Researcher: A leucine on one of the target's helices lies amid the binder's greasy side chains. The target is a beta-ketoacyl synthase-like N-terminal domain-containing protein from Sutterellaceae, and the binder is a 72-residue helical minibinder.

Target: MSERGFSILSWTAAAPGFADPASWLSWAESDAAIDPAAPFTVPKTLPLMTSRRLSPGARAGIECSIAAAGSTVPDFIVTASRDAELPRCEKILTGLADGDPESPTDFTMSVHNAAEGTLLIAKHWKVPGTSVAAGPRTFFAGWTEAAAALASGKKTVLLTFFENARPTEARAAYHDHLLTFPYALSVLLASGGPVSLVPVSASDCSEGTLPPALLFLRAYLRKVPAITIAAGRTVIEWRFTA

Starting binder: NLFLDFFLRWAPNVSREQLKPFLKLMIPILKKRIKKDDDDDDDNKEEQEELYKLMVRIQEILEEIDDDDDDQ

Modelled complex:
């Protein structure tokens, strides 16, 4: 992995009860959990018909991407989601079992790159990118793709993580702690800054109910020197000081 | 059948890492569908056998994927 590290030029996140930077800073200073029942309010910059077609996680991912980019057109886009539109797939399959055929919109929005495709169309961006899913390693894989793009000469990378909620454990398969809320985190990256990562052998890693992206965000906002986050069978140490 | 038709259209459009959780979702849905037919008349024995075979095949695929993940 790159020794030069990353600069986070901008970040935006959304989760139930938290959408603006001040609320995220307050959350980071507390031990508050994310309340799945809290309002999930995301800025509405997309056309209404586009926004209505999106899953809550994908909508948050796109809106966070737009906000984190600001007036910048990124040179490369990475969109990472472990489960992506799996809840939509569950809806489609349940409907088929009940004799209801899927709608064309449901099928189109069930594929893993639907959110990134929607973002590119909405912004009229002609920008290369990739959509990533790597199971428990998805958070690490997103950063790896961003690092590869920066190493190839891209000057900026927009890296976005998003997930949708799973409504019950009866629908959960192998999801870590049955993620019960949608969320997104988008970061605009350049090379040559204080954020870096190293695989480690340490047995102590950050655990709990938060997805890796929110563990990272809280540690980053708390200005801790480092945090360890699991990536499948490996542990990655994230360092925030050069 | 409708489940296989959807899967064959969907699978080429997603990453390999999406296949395992998708197949895991299919199991309980197929079990519910097969159980529902048992409560009805026996007119759909061919469809029920096809759904059962599909469910068994999915379980076999999931076992193969778990073995590959352990080799990581």
């Amino acid at each position: 992995m790159s020794e030069r590290g990353f600069s986070i030029l901008s970040w935006t996140a959304a989760a139930p009860g938290f959408a603006d930077p001040a609320s995220w800073l307050s959350w980071a200073e507390s031990d508050a959990a994310i309340d799945p029942a809290a309002p999930f309010t995301v800025p509405k910059t997309l056309p209404l018909m586009t926004s209505r077609r999106l899953s809550p996680g994908a909508r948050a991912g796109i809106e966070c991407s737009i906000a984190a980019a600001g007036s910048t057109v990124p040179d490369f886009i990475v969109t990472a989601s472990r489960d992506a539109e799996l809840p939509r797939c569950e809806k489609i399959l349940t409907g088929l079992a009940d004799g209801d055929p899927e709608s064309p919109t449901d099928f189109t929005m069930s594929v893993h790159n639907a959110a990134e495709g929607t973002l590119l169309i909405a912004k009229h961006w002609k920008v290369p990118g990739t959509s990533v899913a790597a199971g428990p390693r998805t958070f690490f894989a997103g950063w790896t793709e961003a690092a590869a793009a920066l190493a190839s000469g891209k000057k900026t990378v927009l890296l976005t993580f998003f997930e949708n909620a799973r409504p019950t454990e009866a629908r959960a398969a192998y999801h870590d702690h049955l993620l019960t809320f949608p969320y997104a985190l988008s970061v605009l990256l350049a090379s040559g800054g204080p954020v870096s990562l190293v695989p480690v052998s340490a047995s102590d890693c950050s655990e709990g109910t938060l997805p890796p992206a929110l563990l990272f965000l809280r540690a980053y906002l708390r200005k801790v020197p480092a945090i360890t986050i699991a990536a499948g069978r490996t542990v990655i140490e994230w360092r925030f000081t050069a | 059948n409708l489940f296989l038709d959807f899967f064959l259209r969907w699978a080429p459009n997603v990453s390999r890492e999406q296949l395992k959780p998708f197949l895991k979702l299919m199991i309980p849905i197929l079990k519910k569908r097969i159980k529902k037919d048992d409560d009805d008349d026996d007119d759909n024995k061919e469809e029920q056998e096809e759904l059962y075979k599909l469910m068994v095949r999915i379980q076999e695929i999931l076992e193969e994927i778990d073995d590959d993940d352990d080799d990581q």

Modeller: That leucine is L93. Every structure and binding outcome here is a computed prediction, not a measurement. Each mutant is compared with the best design so far, the parent sequence.

Researcher: The binder's F3, in helix 1, rests on target L93, L96 and A97, while its loop residue S15 grazes target H112 and A133. With F3N and S15P, should we expect improvement?

Modeller: No, expect a large decline, with no reliable binding pose. Asparagine probably covers the leucines poorly, though proline could also distort the loop.

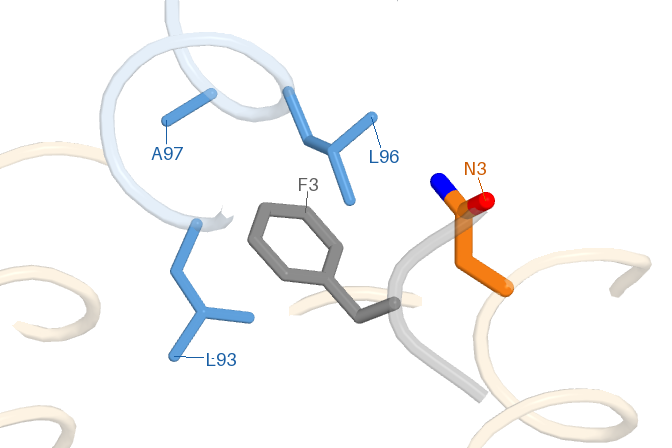
F3N overlaid on the parent's pose near L93, L96 and A97, with the old side chain gray, the new orange and target residues blue. Throughout, dashed lines are the polar contacts of just the one model drawn; a bond that most other predictions lack is treated as absent in the text.

Researcher: The binder's I29, in helix 2, touches target L93. Is the binder improved by I29E?

Modeller: It appears not; predicted binding worsens, and the pose becomes uncertain. A charge is probably a poor partner for leucine.

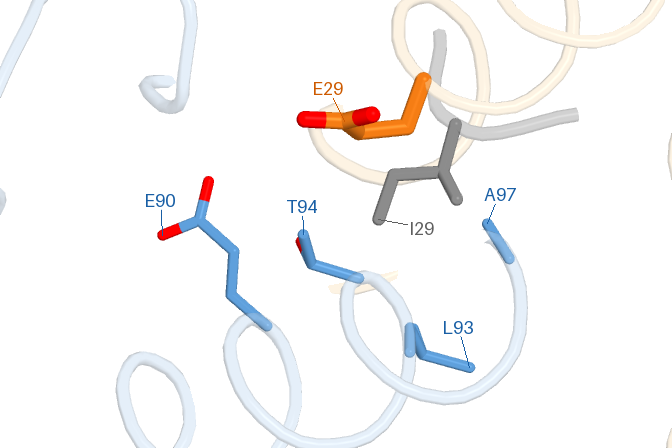
I29E overlaid on the parent's pose near target E90, L93, T94 and A97.

Researcher: Take L2M, F6A, L25H and R33M. Binder L2 meets target L96; F6 meets I92, L96, E102 and F107; L25 meets L86, E90 and L93; R33 meets A97. Is this mutant worse than the parent?

Modeller: Yes, it is predicted to bind far worse, without a dependable pose. Losing F6's ring and L25's nonpolar surface are plausible causes, but neither is isolated.

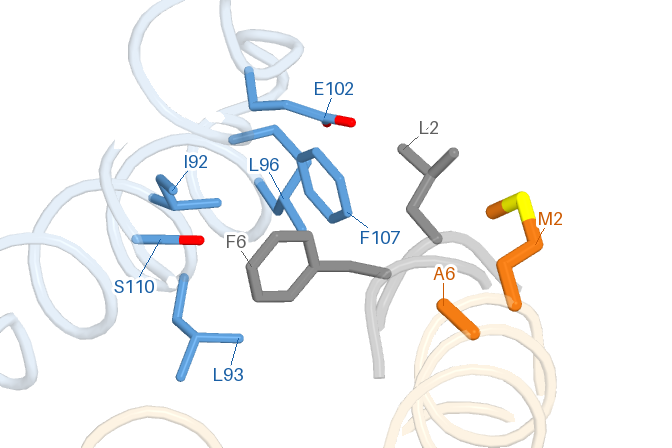
F6A and L2M overlaid on the parent's pose near target I92, L96 and F107.

Researcher: The binder's loop residue V14 only brushes target V111 and H112. Assess whether V14S damages binding.

Modeller: It doesn't; predicted binding improves, and V14S enters the parent sequence. Serine makes no lasting target contact. Elsewhere, binder F6 gains L93 and I29 gains E90 and E169, while binder D70 loses its salt bridge to target R233. The benefit may be indirect, through the loop's shape.

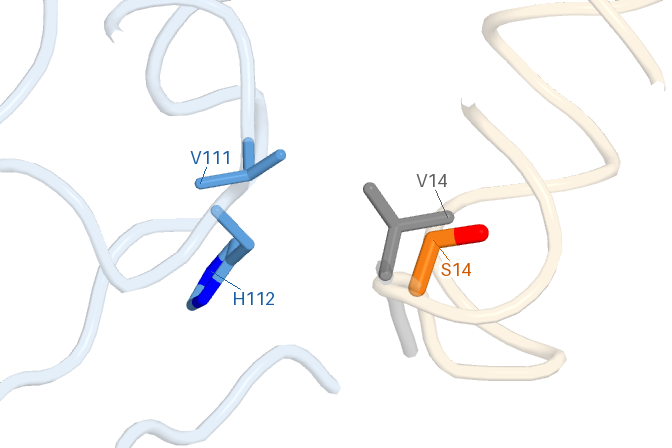
V14S beside target V111 and H112.

Researcher: The binder's P21, in helix 2, lies against target L86. Could P21L cost it some grip?

Modeller: Yes, the modelled grip loosens. Leucine still touches L86, but other contacts shift: binder W10 gains L86, for example, while K24 loses Y174 and L25 loses C89. The larger side chain may reseat the helix.

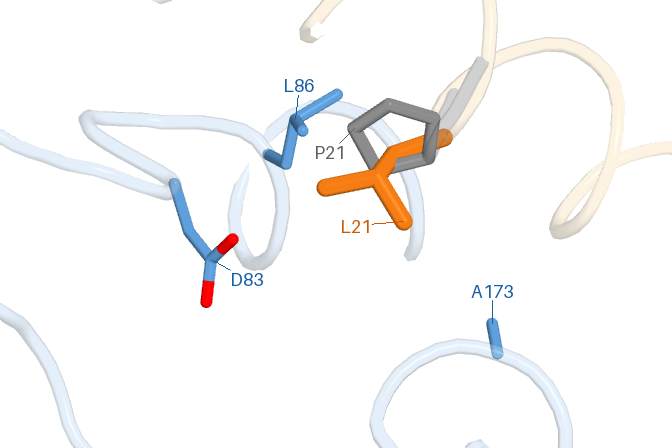
P21L beside target D83, L86 and A173.

Researcher: Binder N13 touches target V111; Q18 touches H112 and A133; F22 touches L86, C89 and L93; R33 hydrogen-bonds to A97's backbone. Should we expect improvement from N13I, Q18L, F22V and R33K?

Modeller: Yes, improvement is expected, and all four join the parent sequence. I13 reaches F107 as well as V111, L18 lies on D83 and H112, V22 retains L86 and C89, and K33 preserves the hydrogen bond. Extra nonpolar cover at 13 and 18 may help, though no replacement can be credited alone.

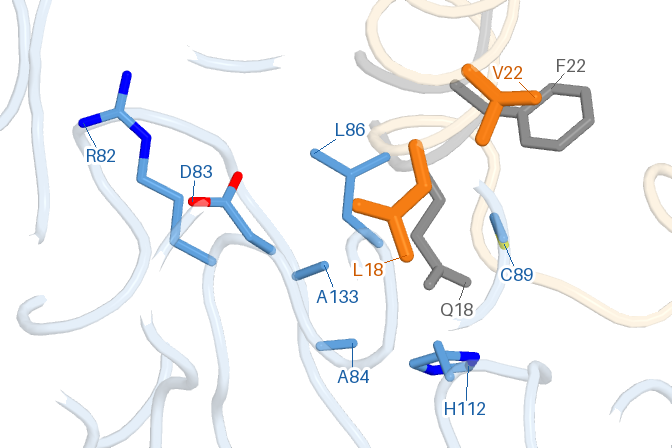
Q18L and F22V among target D83, L86, C89, H112 and A133.

Researcher: Binder I29 still touches target L93, and D71, in helix 3, has no steady partner. Is the binder improved by I29K with D71Y?

Modeller: It appears not; predicted binding worsens sharply, leaving no trustworthy pose. D71Y may contribute, but with glutamate also faring badly, position 29 seems to dislike either charge.

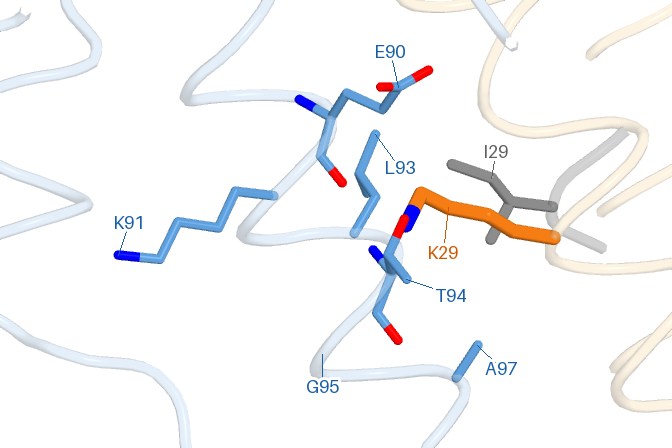
I29K overlaid on the parent's pose near target E90, L93 and T94.

Researcher: Is the binder worse after F3W, which enlarges the ring lying on target L93, L96 and A97?

Modeller: Yes, far worse in the prediction. Tryptophan touches the same residues, while binder W10 loses its packing against S110. Extra bulk may displace helix 1, but the contacts hardly explain so large a drop.

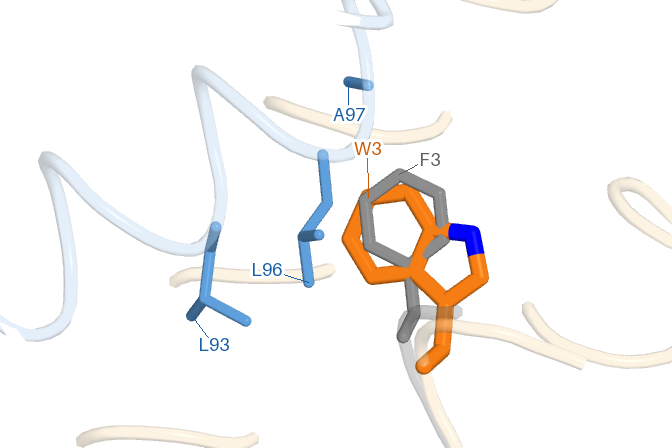
F3W against target L93, L96 and A97.

Researcher: Binder W10 contacts target C89, F107 and S110, hydrogen-bonding to S110's backbone. P21 meets L86 and Y174; L25 meets L86, E90, E169 and A170; I29 meets L93. Assess whether W10S, P21V, L25G and I29H damage binding.

Modeller: They do; predicted binding suffers badly, and no convincing pose emerges. Serine and glycine remove much packing surface, and glycine can weaken a helix, but the blame cannot be divided.

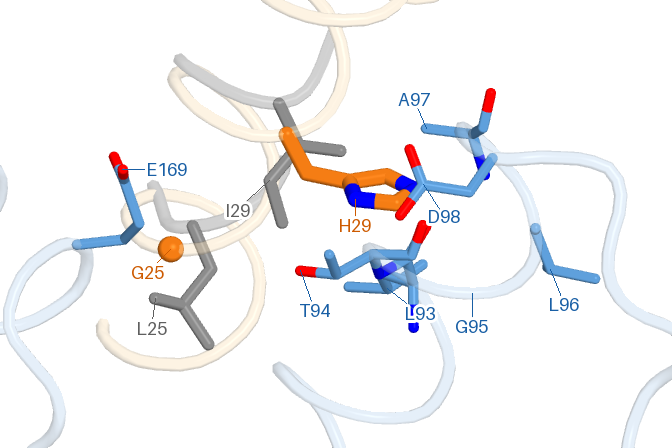
L25G and I29H overlaid on the parent's pose near target L93, T94 and E169.

Researcher: In helix 2, binder E17 rests on target A133 and A134, and V22 on L86 and C89. Could E17R with V22F cost some grip?

Modeller: Yes, the modelled grip loosens greatly and the pose is unresolved. The starting design accommodates F22, so either arginine is the problem or the ring no longer suits its altered neighbours.

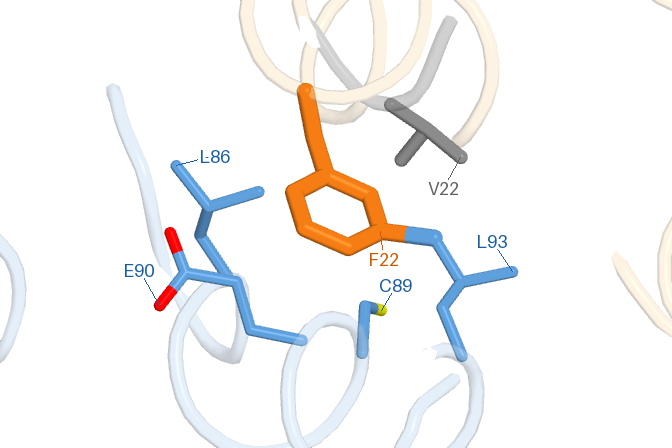
V22F beside target L86, C89, E90 and L93.

Researcher: The binder's M26, in helix 2, touches target L93. If we introduce M26L, should we expect improvement?

Modeller: No, expect a decline. Leucine keeps L93 and binder F7 gains it, but W10 loses packing on S110 and L25 loses E169. Flexible, unbranched methionine may fit this crowded spot better.

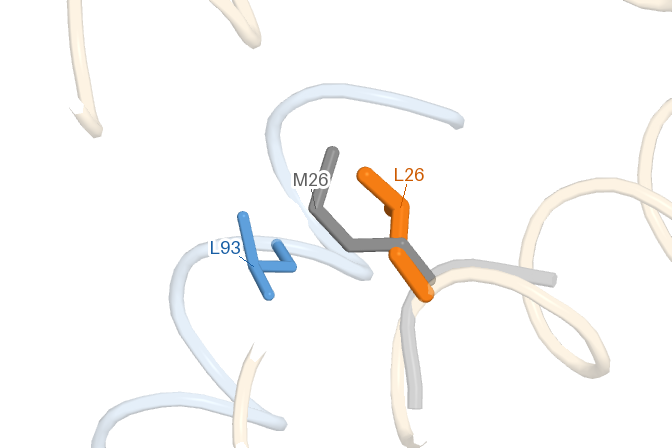
M26L against target L93.

Researcher: Binder L2 touches target L96, and I13 spans F107 and V111. Is the binder improved by L2F with I13V?

Modeller: It appears not; predicted binding worsens. F2 adds A97, but binder F3 loses L96, and V13 no longer reaches F107. Either crowding by the ring or valine's shorter reach could be responsible.

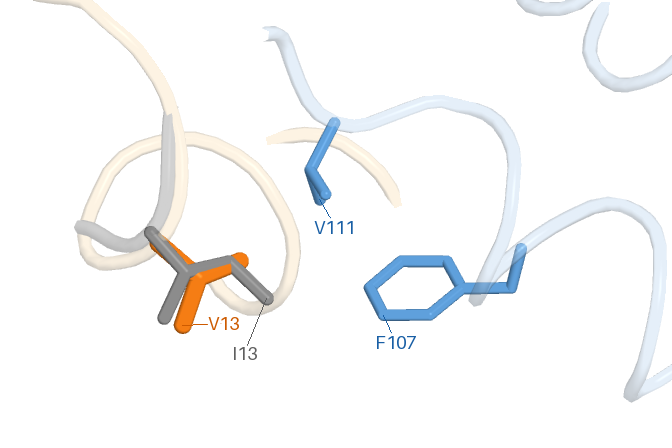
I13V beside target F107 and V111.

Researcher: Binder P21 meets target L86 and Y174, and L25 meets L86, E90, E169 and A170. Is the binder worse after P21W with L25N?

Modeller: Yes, it is predicted to bind far worse, with no credible pose. Tryptophan may crowd L86, and asparagine puts a polar group where leucine packed.

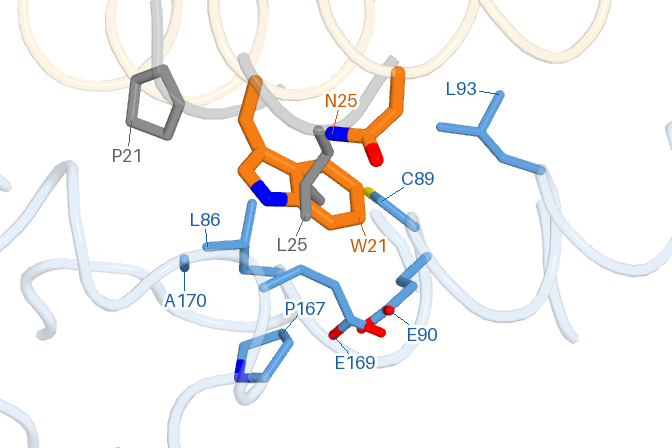
P21W and L25N near target L86, C89, E90, L93 and E169.

Researcher: Binder L2 lies on target L96, and K24, in helix 2, on A173. Assess whether L2P with K24R damages binding.

Modeller: It doesn't; predicted binding improves, and both pass into the parent sequence. P2 keeps L96, and proline is usually tolerated at a helix's start. R24 lies against Y174 and forms a salt bridge with D176, a plausible source of the gain, though proline's share is unknown.

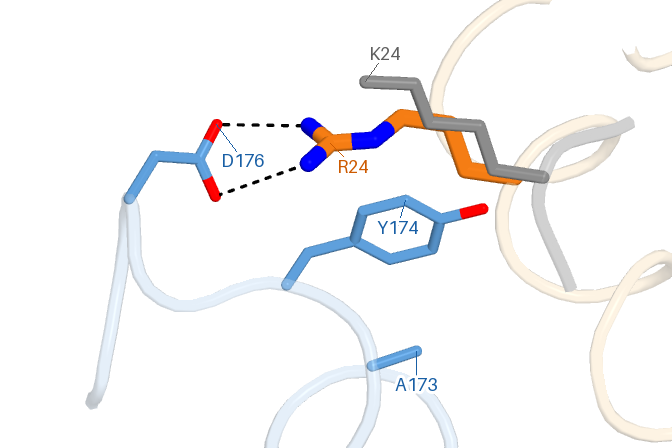
K24R beside target A173, Y174 and D176.

Researcher: Binder F3 covers target L96 and A97, R9 pairs with E102 and leans on F107, V22 touches C89, and R24 engages Y174 and D176. Could F3R, R9W, V22L and R24F cost some grip?

Modeller: Yes, the modelled grip loosens drastically, without a reliable pose. The mutant removes the arginines that pair with target acids and puts a charge by a nonpolar patch; any of these could matter.

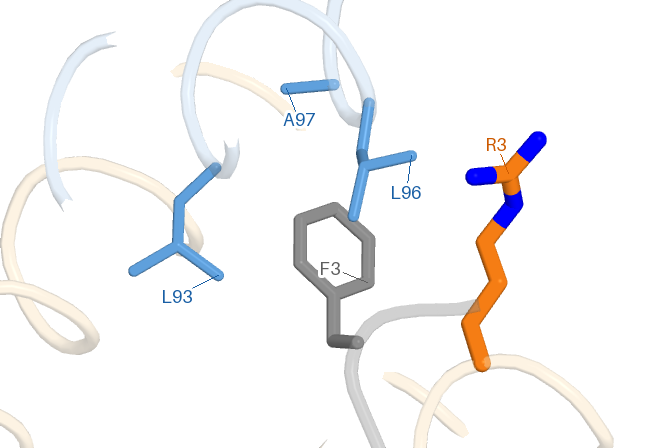
F3R overlaid on the parent's pose near target L93, L96 and A97.

Researcher: Binder K36, in helix 2, barely reaches target D98, and Q48, in helix 3, has no regular partner. Should we expect improvement from K36E with Q48I?

Modeller: No, expect no meaningful change, so the parent sequence stays. E36 sits near the like-charged D98, I48 finds no steady contact, and binder L25 loses L93. Both replacements are probably too peripheral to matter much.

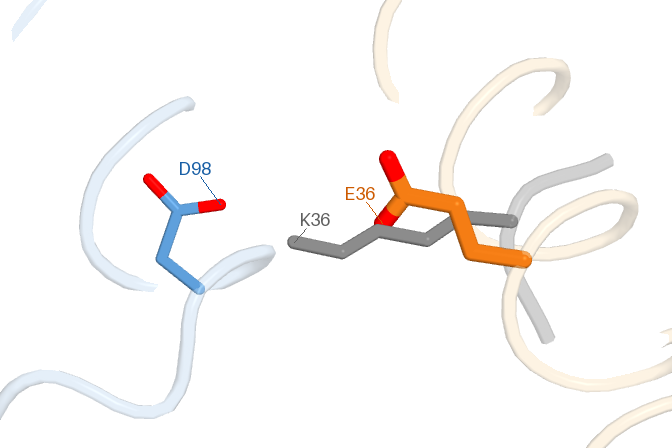
K36E near target D98.

Researcher: Binder E17 touches target A133 and A134, P21 touches L86, I29 touches L93, and K33 hydrogen-bonds to A97's backbone. Is the binder improved by E17L, P21S, I29N and K33L?

Modeller: It appears not; predicted binding worsens greatly, and the pose is uncertain. Leucine's side chain cannot make K33's hydrogen bond, and asparagine probably suits L93 poorly, but the causes are entangled.

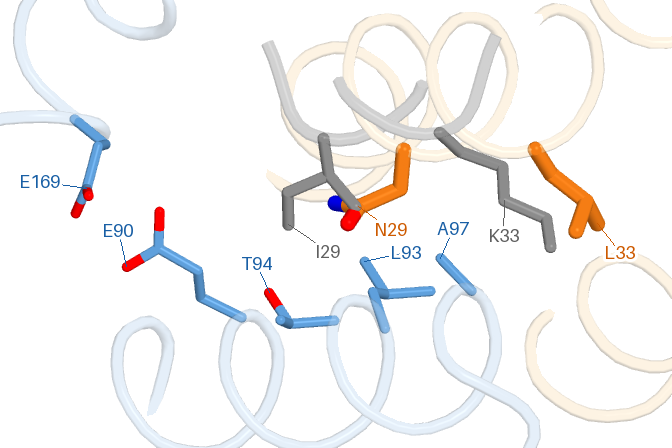
I29N and K33L overlaid on the parent's pose near target L93, T94 and A97.

Researcher: Which design comes out best?

Modeller: The one carrying L2P, N13I, V14S, Q18L, F22V, K24R and R33K. It is predicted to bind far better than the start, with a confidently modelled interface.

Final binder: NPFLDFFLRWAPISSRELLKPVLRLMIPILKKKIKKDDDDDDDNKEEQEELYKLMVRIQEILEEIDDDDDDQ

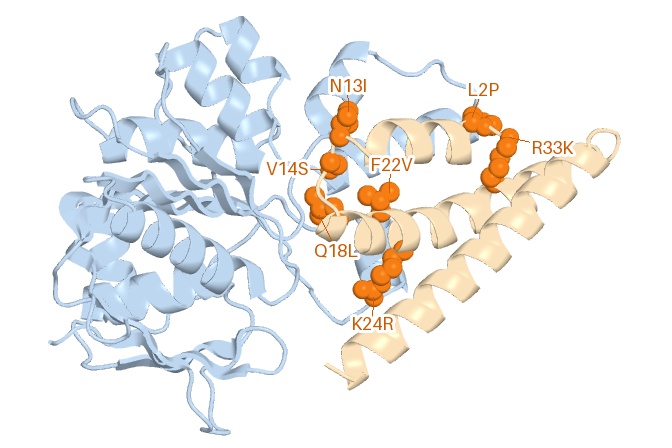
The final complex, with the target pale blue, the binder pale orange and side chains that differ from the start as orange spheres.

Researcher: What does this target want from a binder?

Modeller: The predictions favor closely fitted nonpolar cover over target L86, C89, L93, L96 and F107. On the binder, that means aromatic F3, F6 and W10, the last also hydrogen-bonding to S110, along with compact P21 and V22 and nonpolar L25, M26 and I29. Near target V111 and H112, they favor nonpolar I13 and L18, with serine at 14.

Around the rim they favor positive side chains: binder R9, R24 and K32 pair with target E102, D176 and E169, and K33 bonds to A97's backbone. Single replacements support the choices at 3, 14, 21, 26 and 29; the rest depend on grouped changes or modelled contacts.

The predictions argue against charged or polar groups facing L93, extra bulk at binder positions 3 and 21, and leucine at 26. Even a replacement that keeps its own contacts can weaken predicted binding.